Edits to a minibinder against a GFA family protein

The target is a GFA family protein from Sphingomonadaceae.

Target sequence: MGDVIRGGCRCNQLRYESTGAPILSAICHCHGCQRRTGNATGVMFLPAGETRITGDFGSYLDPETTTPIRMLFCTHCGSSVAASAGSYPDVRIVLAASLDDPARFAPRFHMWVSAKAPWVGIDDDLPQFDGHPDWEALGGPPDLGRVSPPSA

Starting binder sequence: SLREEIKRLKKEIKEKLEEMKKGEPTEEKIEEVERLLDRFHELARELGKNPEKRTWYIYFMFSFVPMKKELKKLRKKLERMEAQ

Here is the predicted structure of the unmutated complex.
């Protein structure tokens, strides 16, 4: 049994709701995330089939990324709130800053730290990867902890 | 187990990609790796159908995307070689 994940844009006209638990949460420092959102980006992976989006939104397909990213943004206020990745069709990515409750975002690692902006500091103890995480480098099959509440 | 099979495929794919990078790609080698990548993707998605294994699906996909891109580069190299 998991809690519903909710979030939306600055003006609240674009909303999302997920009955699925978060699959994984991380902070991405890649140049694509920086350009698309303006900063290192907290990303929460949700199951796409259990995530619904309502409201007027536009999308932008970013062809410059190694995993094509389609950003979803509010057509009224411009906020980017979610994304899909072409290589990950079964997940919906939501931006942590768009969550109604930021405490629901529990990142497990930083990725693409090799591209981190010089003004961004990292002061947590989370693992840092120069690119995509390599779970072998985490000491074997990762039991990185569930990004969702444990089942009762 | 499905996870162990996916791990074995990853190792095999990476080894064959390295062999082609050091040598010359051939149509046969590229097609072999394409089949291995397709199987890898299929098994990773099958693993992700179990809600408790979805994290593993994402971790395996972090490997799939770079390997797929590397193969595309090798295919382009072969096409240039054959067009001359």
């Amino acid at each position: 049994m998991g809690d519903v994940i909710r979030g939306g844009c600055r003006c609240n006209q674009l909303r999302y709701e997920s009955t699925g638990a978060p699959i994984l949460s991380a902070i991405c420092h890649c140049h694509g995330c920086q350009r698309r959102t303006g900063n290192a980006t907290g990303v929460m992976f949700l199951p796409a089939g259990e995530t619904r989006i309502t409201g007027d939104f536009g999308s932008y397909l970013d062809p410059e990324t190694t995993t094509p990213i389609r950003m979803l943004f509010c057509t009224h206020c411009g906020s980017s709130v979610a994304a899909s990745a072409g290589s990950y069709p079964d997940v919906r990515i939501v931006l942590a800053a768009s969550l109604d409750d930021p405490a629901r975002f529990a990142p497990r690692f930083h990725m693409w730290v090799s591209a981190k902006a010089p003004w961004v500091g990292i002061d947590d103890d989370l693992p840092q990867f120069d690119g995509h995480p390599d779970w072998e480098a985490l000491g074997g099959p990762p039991d990185l902890g569930r990004v969702s509440p444990p089942s009762a | 187990s499905l996870r162990e099979e996916i791990k074995r495929l990853k190792k095999e794919i990476k080894e064959k990609l390295e062999e082609m990078k050091k040598g010359e790609p051939t149509e046969e080698k590229i097609e072999e790796v394409e089949r291995l990548l397709d199987r890898f993707h299929e098994l990773a998605r099958e693993l992700g159908k179990n809600p408790e294994k979805r994290t593993w699906y994402i971790y395996f996909m972090f490997s799939f995307v770079p390997m797929k891109k590397e193969l595309k580069k090798l295919r382009k190299k072969l096409e240039r070689m054959e067009a001359q």

All structures here come from a model, and every effect on binding is predicted from them rather than measured.

1. Q: The starting binder is the template, meaning the best design so far. Its R54 lies against target I23 and P47 and forms a salt bridge with E50, while its V65 grazes target T66, T67, S87 and Y88. Briefly: R to F at position 54, V to I at position 65, and predicted binding?

A: Impairs it. The model finds no reliable placement for the binder. Phenylalanine cannot keep the salt bridge, a plausible cost, but the two edits are not separated here.

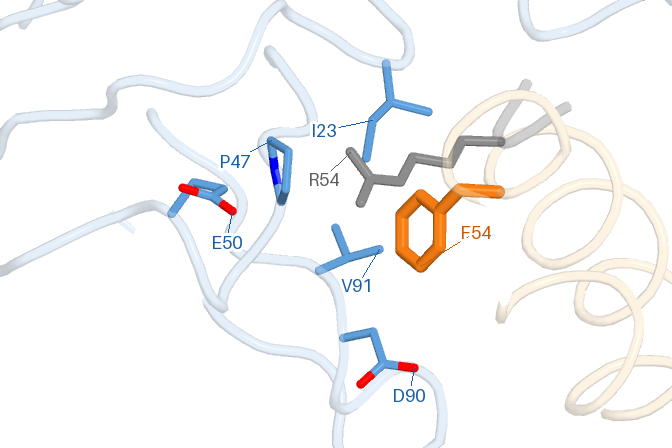
R to F at position 54 near target I23, P47 and E50, with the old side chain gray, the new one orange and target residues blue. Dashes in these pictures mark polar contacts in a single prediction; the description keeps to bonds found in a majority of the models.

2. Q: Does Y to R at position 59, where the binder's third helix meets target L24, W135 and P142, make this a better binder?

A: No, it is predicted to be a worse one, with an uncertain pose. A charged side chain probably suits this nonpolar patch less well than an aromatic ring.

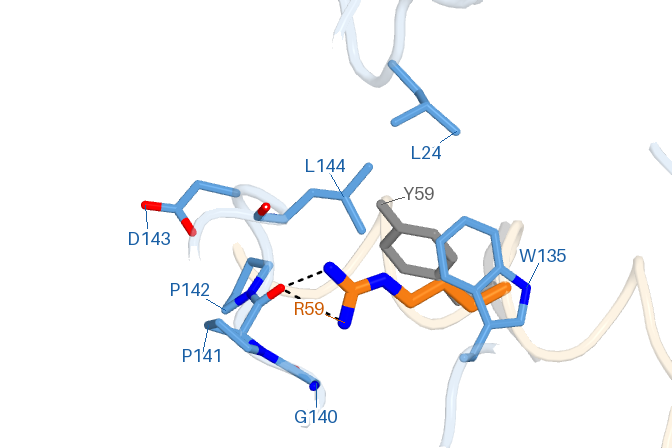
Y to R at position 59, with target L24, W135 and P142.

3. Q: Does W to V at position 56, removing a binder ring that rests on target P141 and P142, impair binding?

A: No; predicted binding is left about intact, and the template stays. Valine makes no lasting target contact, while binder K14 gains a salt bridge with target D134. The ring's contact with the prolines appears dispensable.

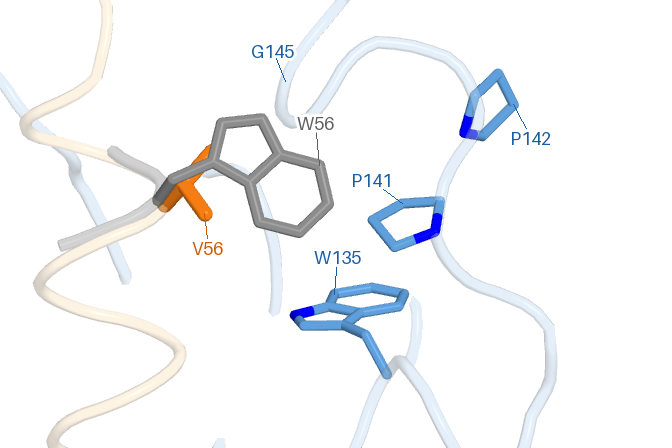
W to V at position 56, with target P141 and P142.

4. Q: Binder I58 sits among target L24, F45 and V91. Briefly: I to M at position 58 and predicted binding?

A: Improves it, and this becomes the template. Methionine keeps F45 and V91 and reaches target I23 and Y88 in place of L24. Binder F64 now meets target S87, and binder V65 and P66 meet target H132. A longer, unbranched side chain may fit this hydrophobic hollow better and help the helix settle.

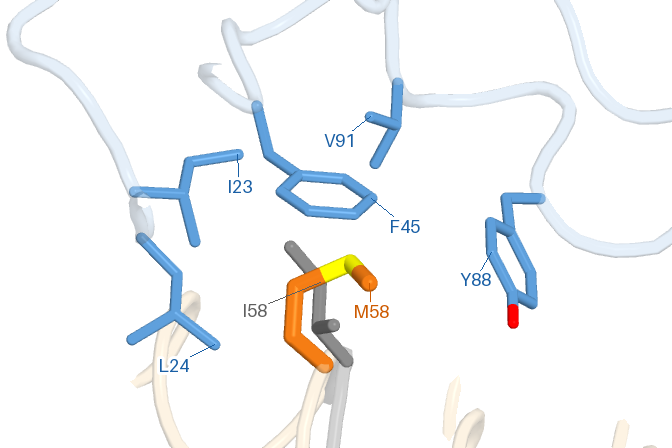
I to M at position 58, with target I23, L24, F45, Y88 and V91.

5. Q: Binder R45, on the second helix, touches target P89 and pairs with D90, while binder Y57 leans on target V91. Do R to E at position 45 and Y to F at position 57 make a better binder?

A: No, the prediction is a worse one. E45 has no stable contact and F57 only brushes V91. Binder F64 and V65 also lose target S87 and H132. Reversing the charge beside D90 is a likely cost, though the missing tyrosine hydroxyl could matter too.

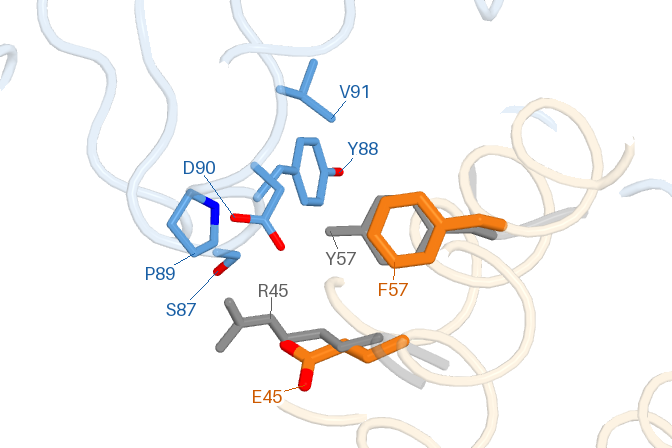
R to E at position 45 and Y to F at position 57, with target P89, D90 and V91.

6. Q: Does K to Y at position 53, where the binder has no regular contact with the target, impair binding?

A: No; binding is predicted to be about the same, so the template stays. Tyrosine finds no partner either, although binder V65 loses target H132. A ring this far from the target presumably has little to offer.

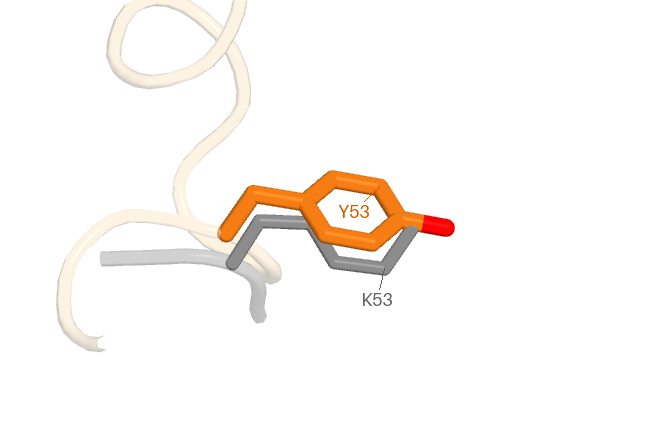
K to Y at position 53, with no target residue close enough to draw.

7. Q: Binder F60 touches target W135 in the starting design but has no steady partner in the template. Briefly: F to D at position 60 and predicted binding?

A: Impairs it. Aspartate has no steady partner either, and binder M58 loses target I23. The contacts explain little; aspartate, a poor helix former, may unsettle the binding helix.

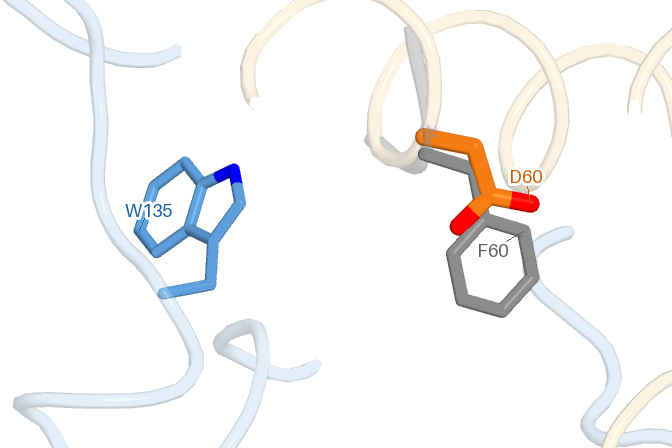
F to D at position 60, with target W135.

8. Q: Does R to H at position 54, where the binder lies along target I23 and P47 and pairs with E50, make a better binder?

A: No, a far worse one by prediction, with no dependable pose. This single edit points to the arginine itself. Histidine is shorter and mostly neutral, so it probably cannot both cover the nonpolar residues and pair with E50.

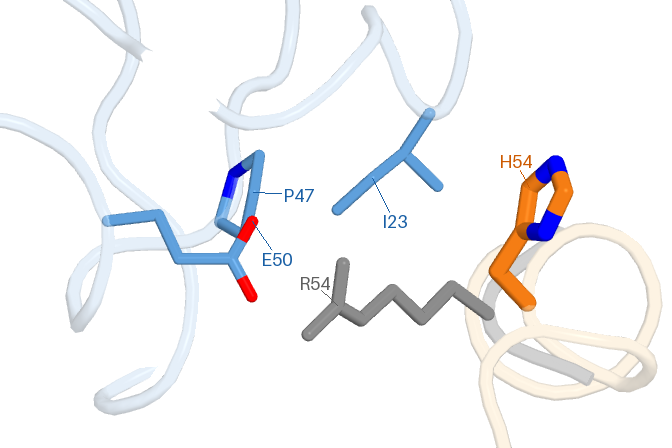
R to H at position 54, laid onto the template's pose, with target I23, P47 and E50.

9. Q: Does Y to K at position 59, a binder residue now touching target W135, P142 and L144, impair binding?

A: Yes, predicted binding is severely impaired, and the model cannot place the binder with confidence. As with arginine, the likely problem is a flexible, charged chain where the target offers a surface suited to a ring.

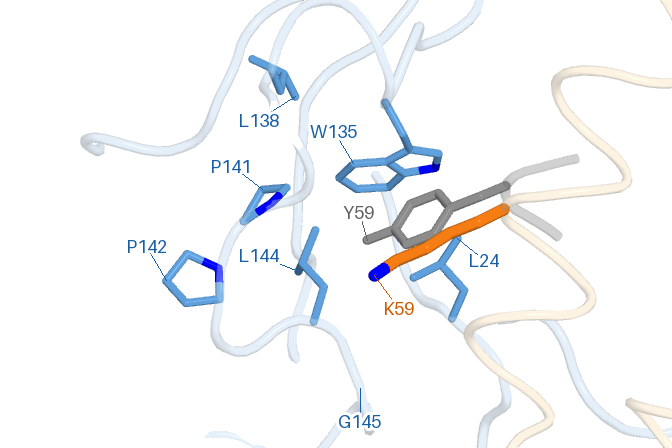
Y to K at position 59, with target W135, P142 and L144.

10. Q: Binder W56 still rests on target P141 and P142. Briefly: W to E at position 56 and predicted binding?

A: Improves it, and the edit joins the template. Glutamate makes no consistent target contact. Binder M61 gains target S87, while binder Y57 and V65 lose target V91 and H132. These shifts do not explain the gain. Since valine made little difference on an earlier template, removing the ring may not be enough, and an exposed charge may suit the site.

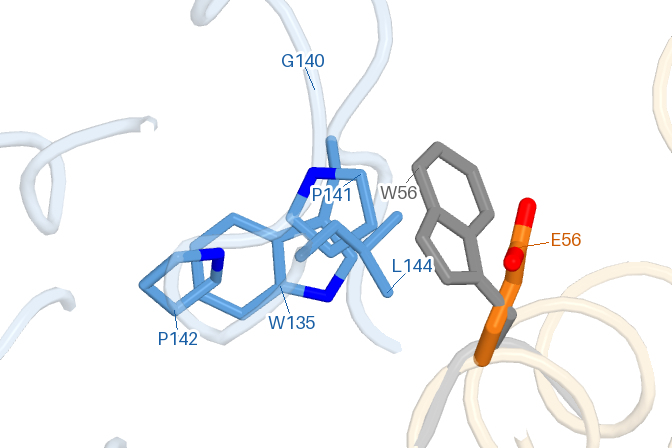
W to E at position 56, with target P141, P142 and L144.

11. Q: Binder R54 holds target I23, P47 and E50, and binder K69 touches target T66. Do R to Y at position 54 and K to Q at position 69 make a better binder?

A: No, the pair is predicted to be far worse and yields no trustworthy pose. The effect of Q69 is unknown, but the result fits the other replacements of R54, all of which give up its positive charge and reach.

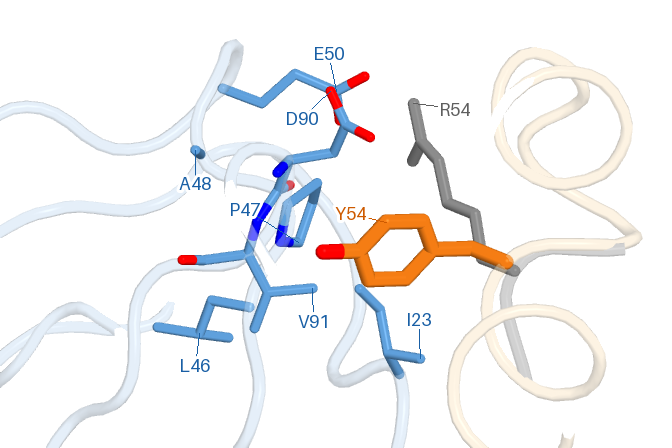
R to Y at position 54, laid onto the template's pose, with target I23, P47 and E50.

12. Q: Does M to N at position 61, where the binder covers target S87 and Y88, impair binding?

A: Yes, binding is predicted to be impaired. Asparagine stays against Y88 and hydrogen-bonds to the backbone of S87. Binder F62 also gains target Y88, and binder K14 pairs with target D134. The added contacts apparently fail to make up for methionine's nonpolar bulk or its greater preference for a helix.

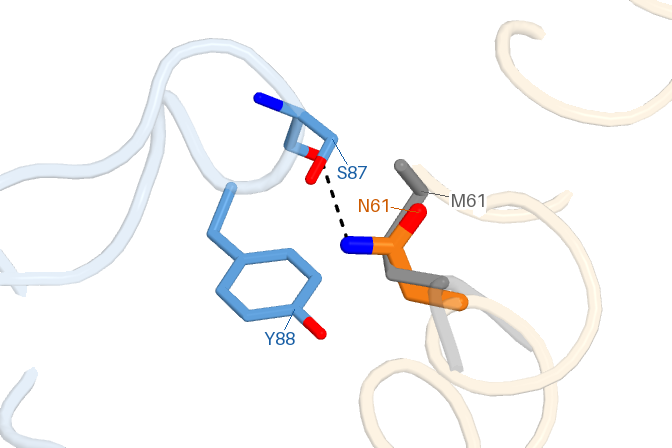
M to N at position 61, with target S87 and Y88.

13. Q: Binder P66, within the third helix, sits against target H132. Briefly: P to N at position 66 and predicted binding?

A: Improves it, giving a new template. Asparagine only skims target H132 and P133, but binder V65 regains H132, while binder M61 loses target S87. Proline lacks the backbone NH that a helix uses for hydrogen bonding, so the benefit may come from a more regular helix.

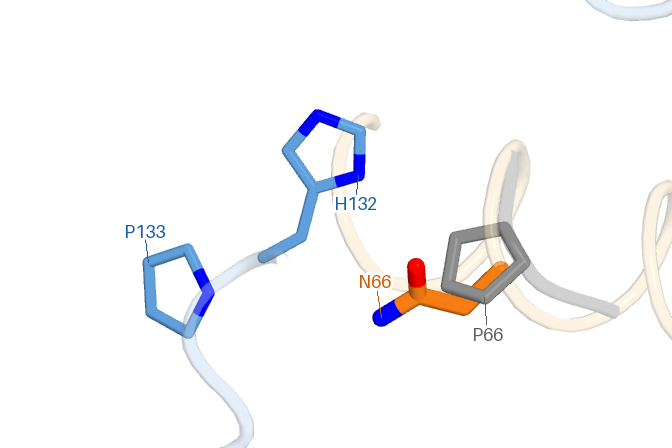
P to N at position 66, with target H132 and P133.

14. Q: Binder K7, on the first helix, has no steady target contact, while binder F62 nestles among target L24, F45, F109, M111, H132 and P133. Do K to R at position 7 and F to R at position 62 make a better binder?

A: No, a far worse one is predicted, with no convincing pose. Putting a charge into the largely hydrophobic pocket around F62 is the likelier cause, although neither edit is tested alone.

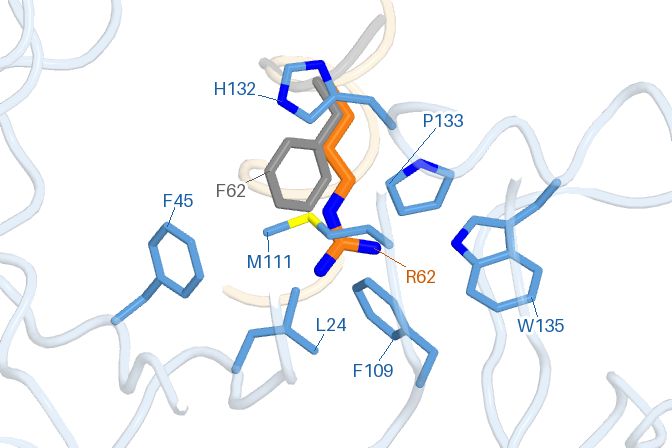
F to R at position 62, laid onto the template's pose, with target L24, F45, F109, M111, H132 and P133.

15. Q: Does Y to E at position 59, where the binder's ring now contacts target L24, F109 and W135, impair binding?

A: Yes, the model predicts impaired binding. Glutamate keeps only W135, and binder M58 and F62 lose target V91 and M111, although binder K14 gains a salt bridge with target E136. This patch seems to disfavor charge of either sign.

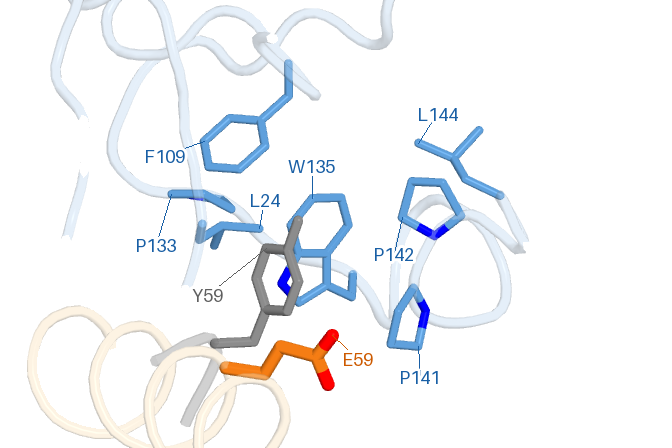
Y to E at position 59, with target L24, F109 and W135.

16. Q: Binder Y59 remains against target L24, F109 and W135. Briefly: Y to F at position 59 and predicted binding?

A: Impairs it. Phenylalanine keeps those partners and adds target P133 and L144, while binder T55 reaches target V147. Lost packing therefore does not explain the result. The edit removes only the hydroxyl, which suggests that the site needs this polar tip as well as the ring.

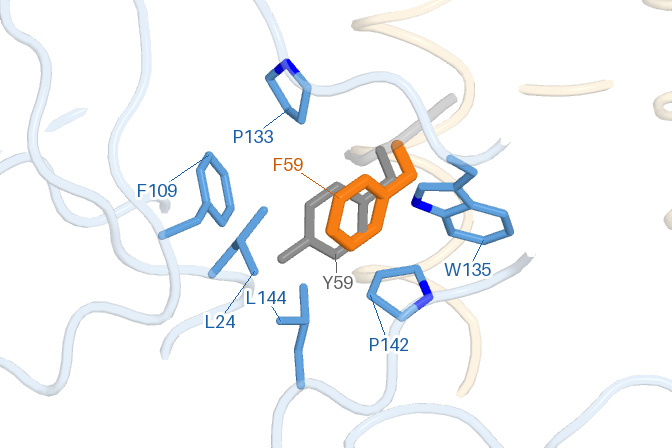
Y to F at position 59, with target L24, F109, P133, W135 and L144.

17. Q: Binder R45 touches target P89 and pairs with D90, and binder T55 hydrogen-bonds to the backbone of target I23. Do R to N at position 45 and T to F at position 55 make a better binder?

A: No, a far worse one in the prediction. N45 just grazes target S87, and F55 moves onto target L144. Binder Y57 trades its hydrogen bond to target D90 for contact with Y88, and binder M58 loses target I23. Letting go of D90 is a plausible cause, but the bulky F55 may share the blame.

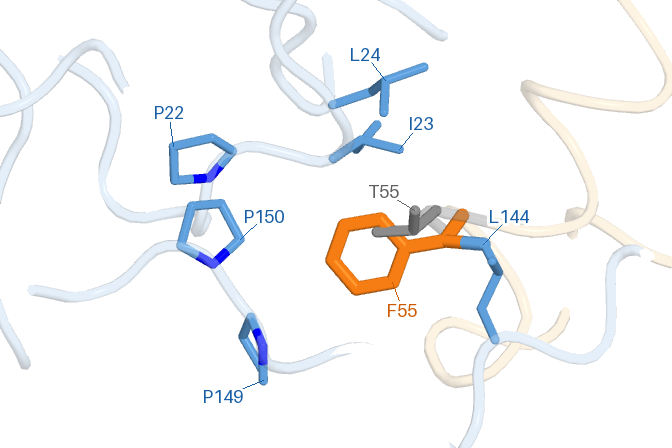
T to F at position 55, with target I23, L24 and L144.

18. Q: Binder T55 bonds to the backbone of target I23, and binder N66 lightly touches target H132 and P133. Do T to E at position 55 and N to D at position 66 impair binding?

A: No, they improve predicted binding, and both enter the template. E55 lies along target L24 and L144 and forms a salt bridge with R108. D66 sits against target H132 and hydrogen-bonds to it, and binder K68 bonds to the backbone of target T66. Binder M58, F62 and V65 lose target I23, F109 and T67, respectively. Each new acid finds a suitable partner, so either or both could account for the gain.

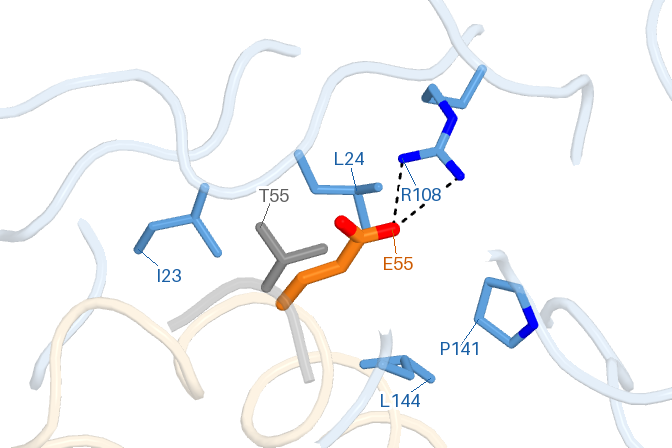
T to E at position 55, with target L24, R108 and L144.

19. Q: Binder E52 makes no persistent contact with the target. Briefly: E to Q at position 52 and predicted binding?

A: Essentially no effect, and the template stays. Glutamine also lacks a steady partner, so the charge here probably matters little.

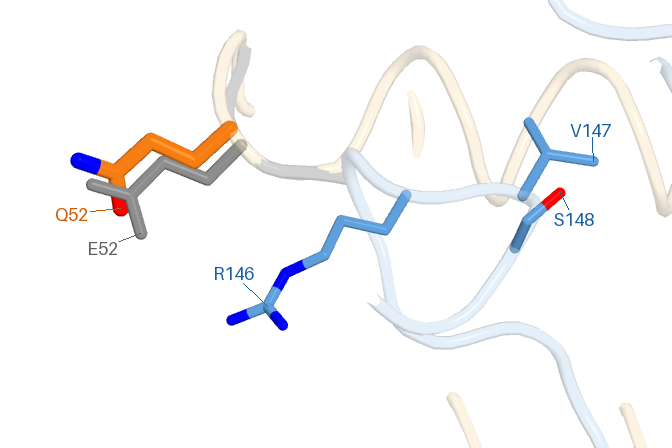
E to Q at position 52, with target R146, V147 and S148.

The best design overall is the template from trial 18. It carries T to E at position 55, W to E at position 56, I to M at position 58, and P to D at position 66 by way of N. It is predicted to bind far better than the starting design, and its modelled interface is confident.

Final binder sequence: SLREEIKRLKKEIKEKLEEMKKGEPTEEKIEEVERLLDRFHELARELGKNPEKREEYMYFMFSFVDMKKELKKLRKKLERMEAQ

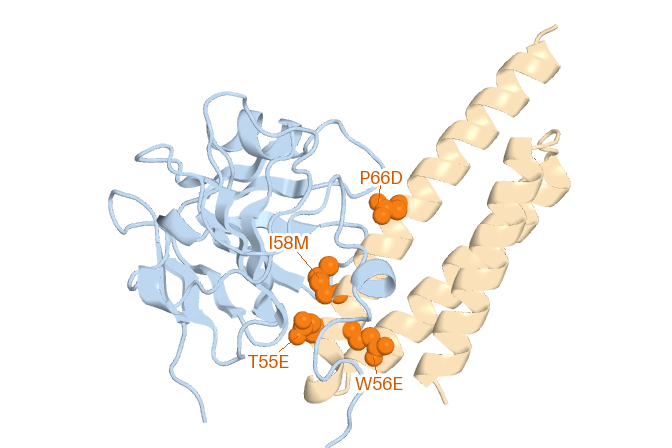
The final complex, with the target pale blue, the binder pale orange and the side chains that differ from the start as orange spheres.

The predictions favor a hydrophobic core on the binder's third helix. A flexible M58 fits among target L24, F45, Y88 and V91, F62 fills the pocket that includes target M111, H132 and P133, and M61 covers target Y88. Position 59 favors tyrosine over every replacement tried. In the final model it both touches target W135 and hydrogen-bonds to it, which may explain why phenylalanine falls short.

Around that core, the predictions favor matched polar partners. Binder R54 pairs with target E50, and binder R45 and Y57 hold target D90. Binder E55 and D66, tested only together, engage target R108 and H132. Glutamate is favored at binder position 56, where it touches target L144 in the final model, while positions 52 and 53 tolerate the edits tried.

The predictions argue against ring side chains in place of binder R54, charge at 59, aspartate at 60, asparagine at 61 and proline at 66. Charge at 62 and loss of R45 also look unfavorable, though that evidence comes only from paired edits.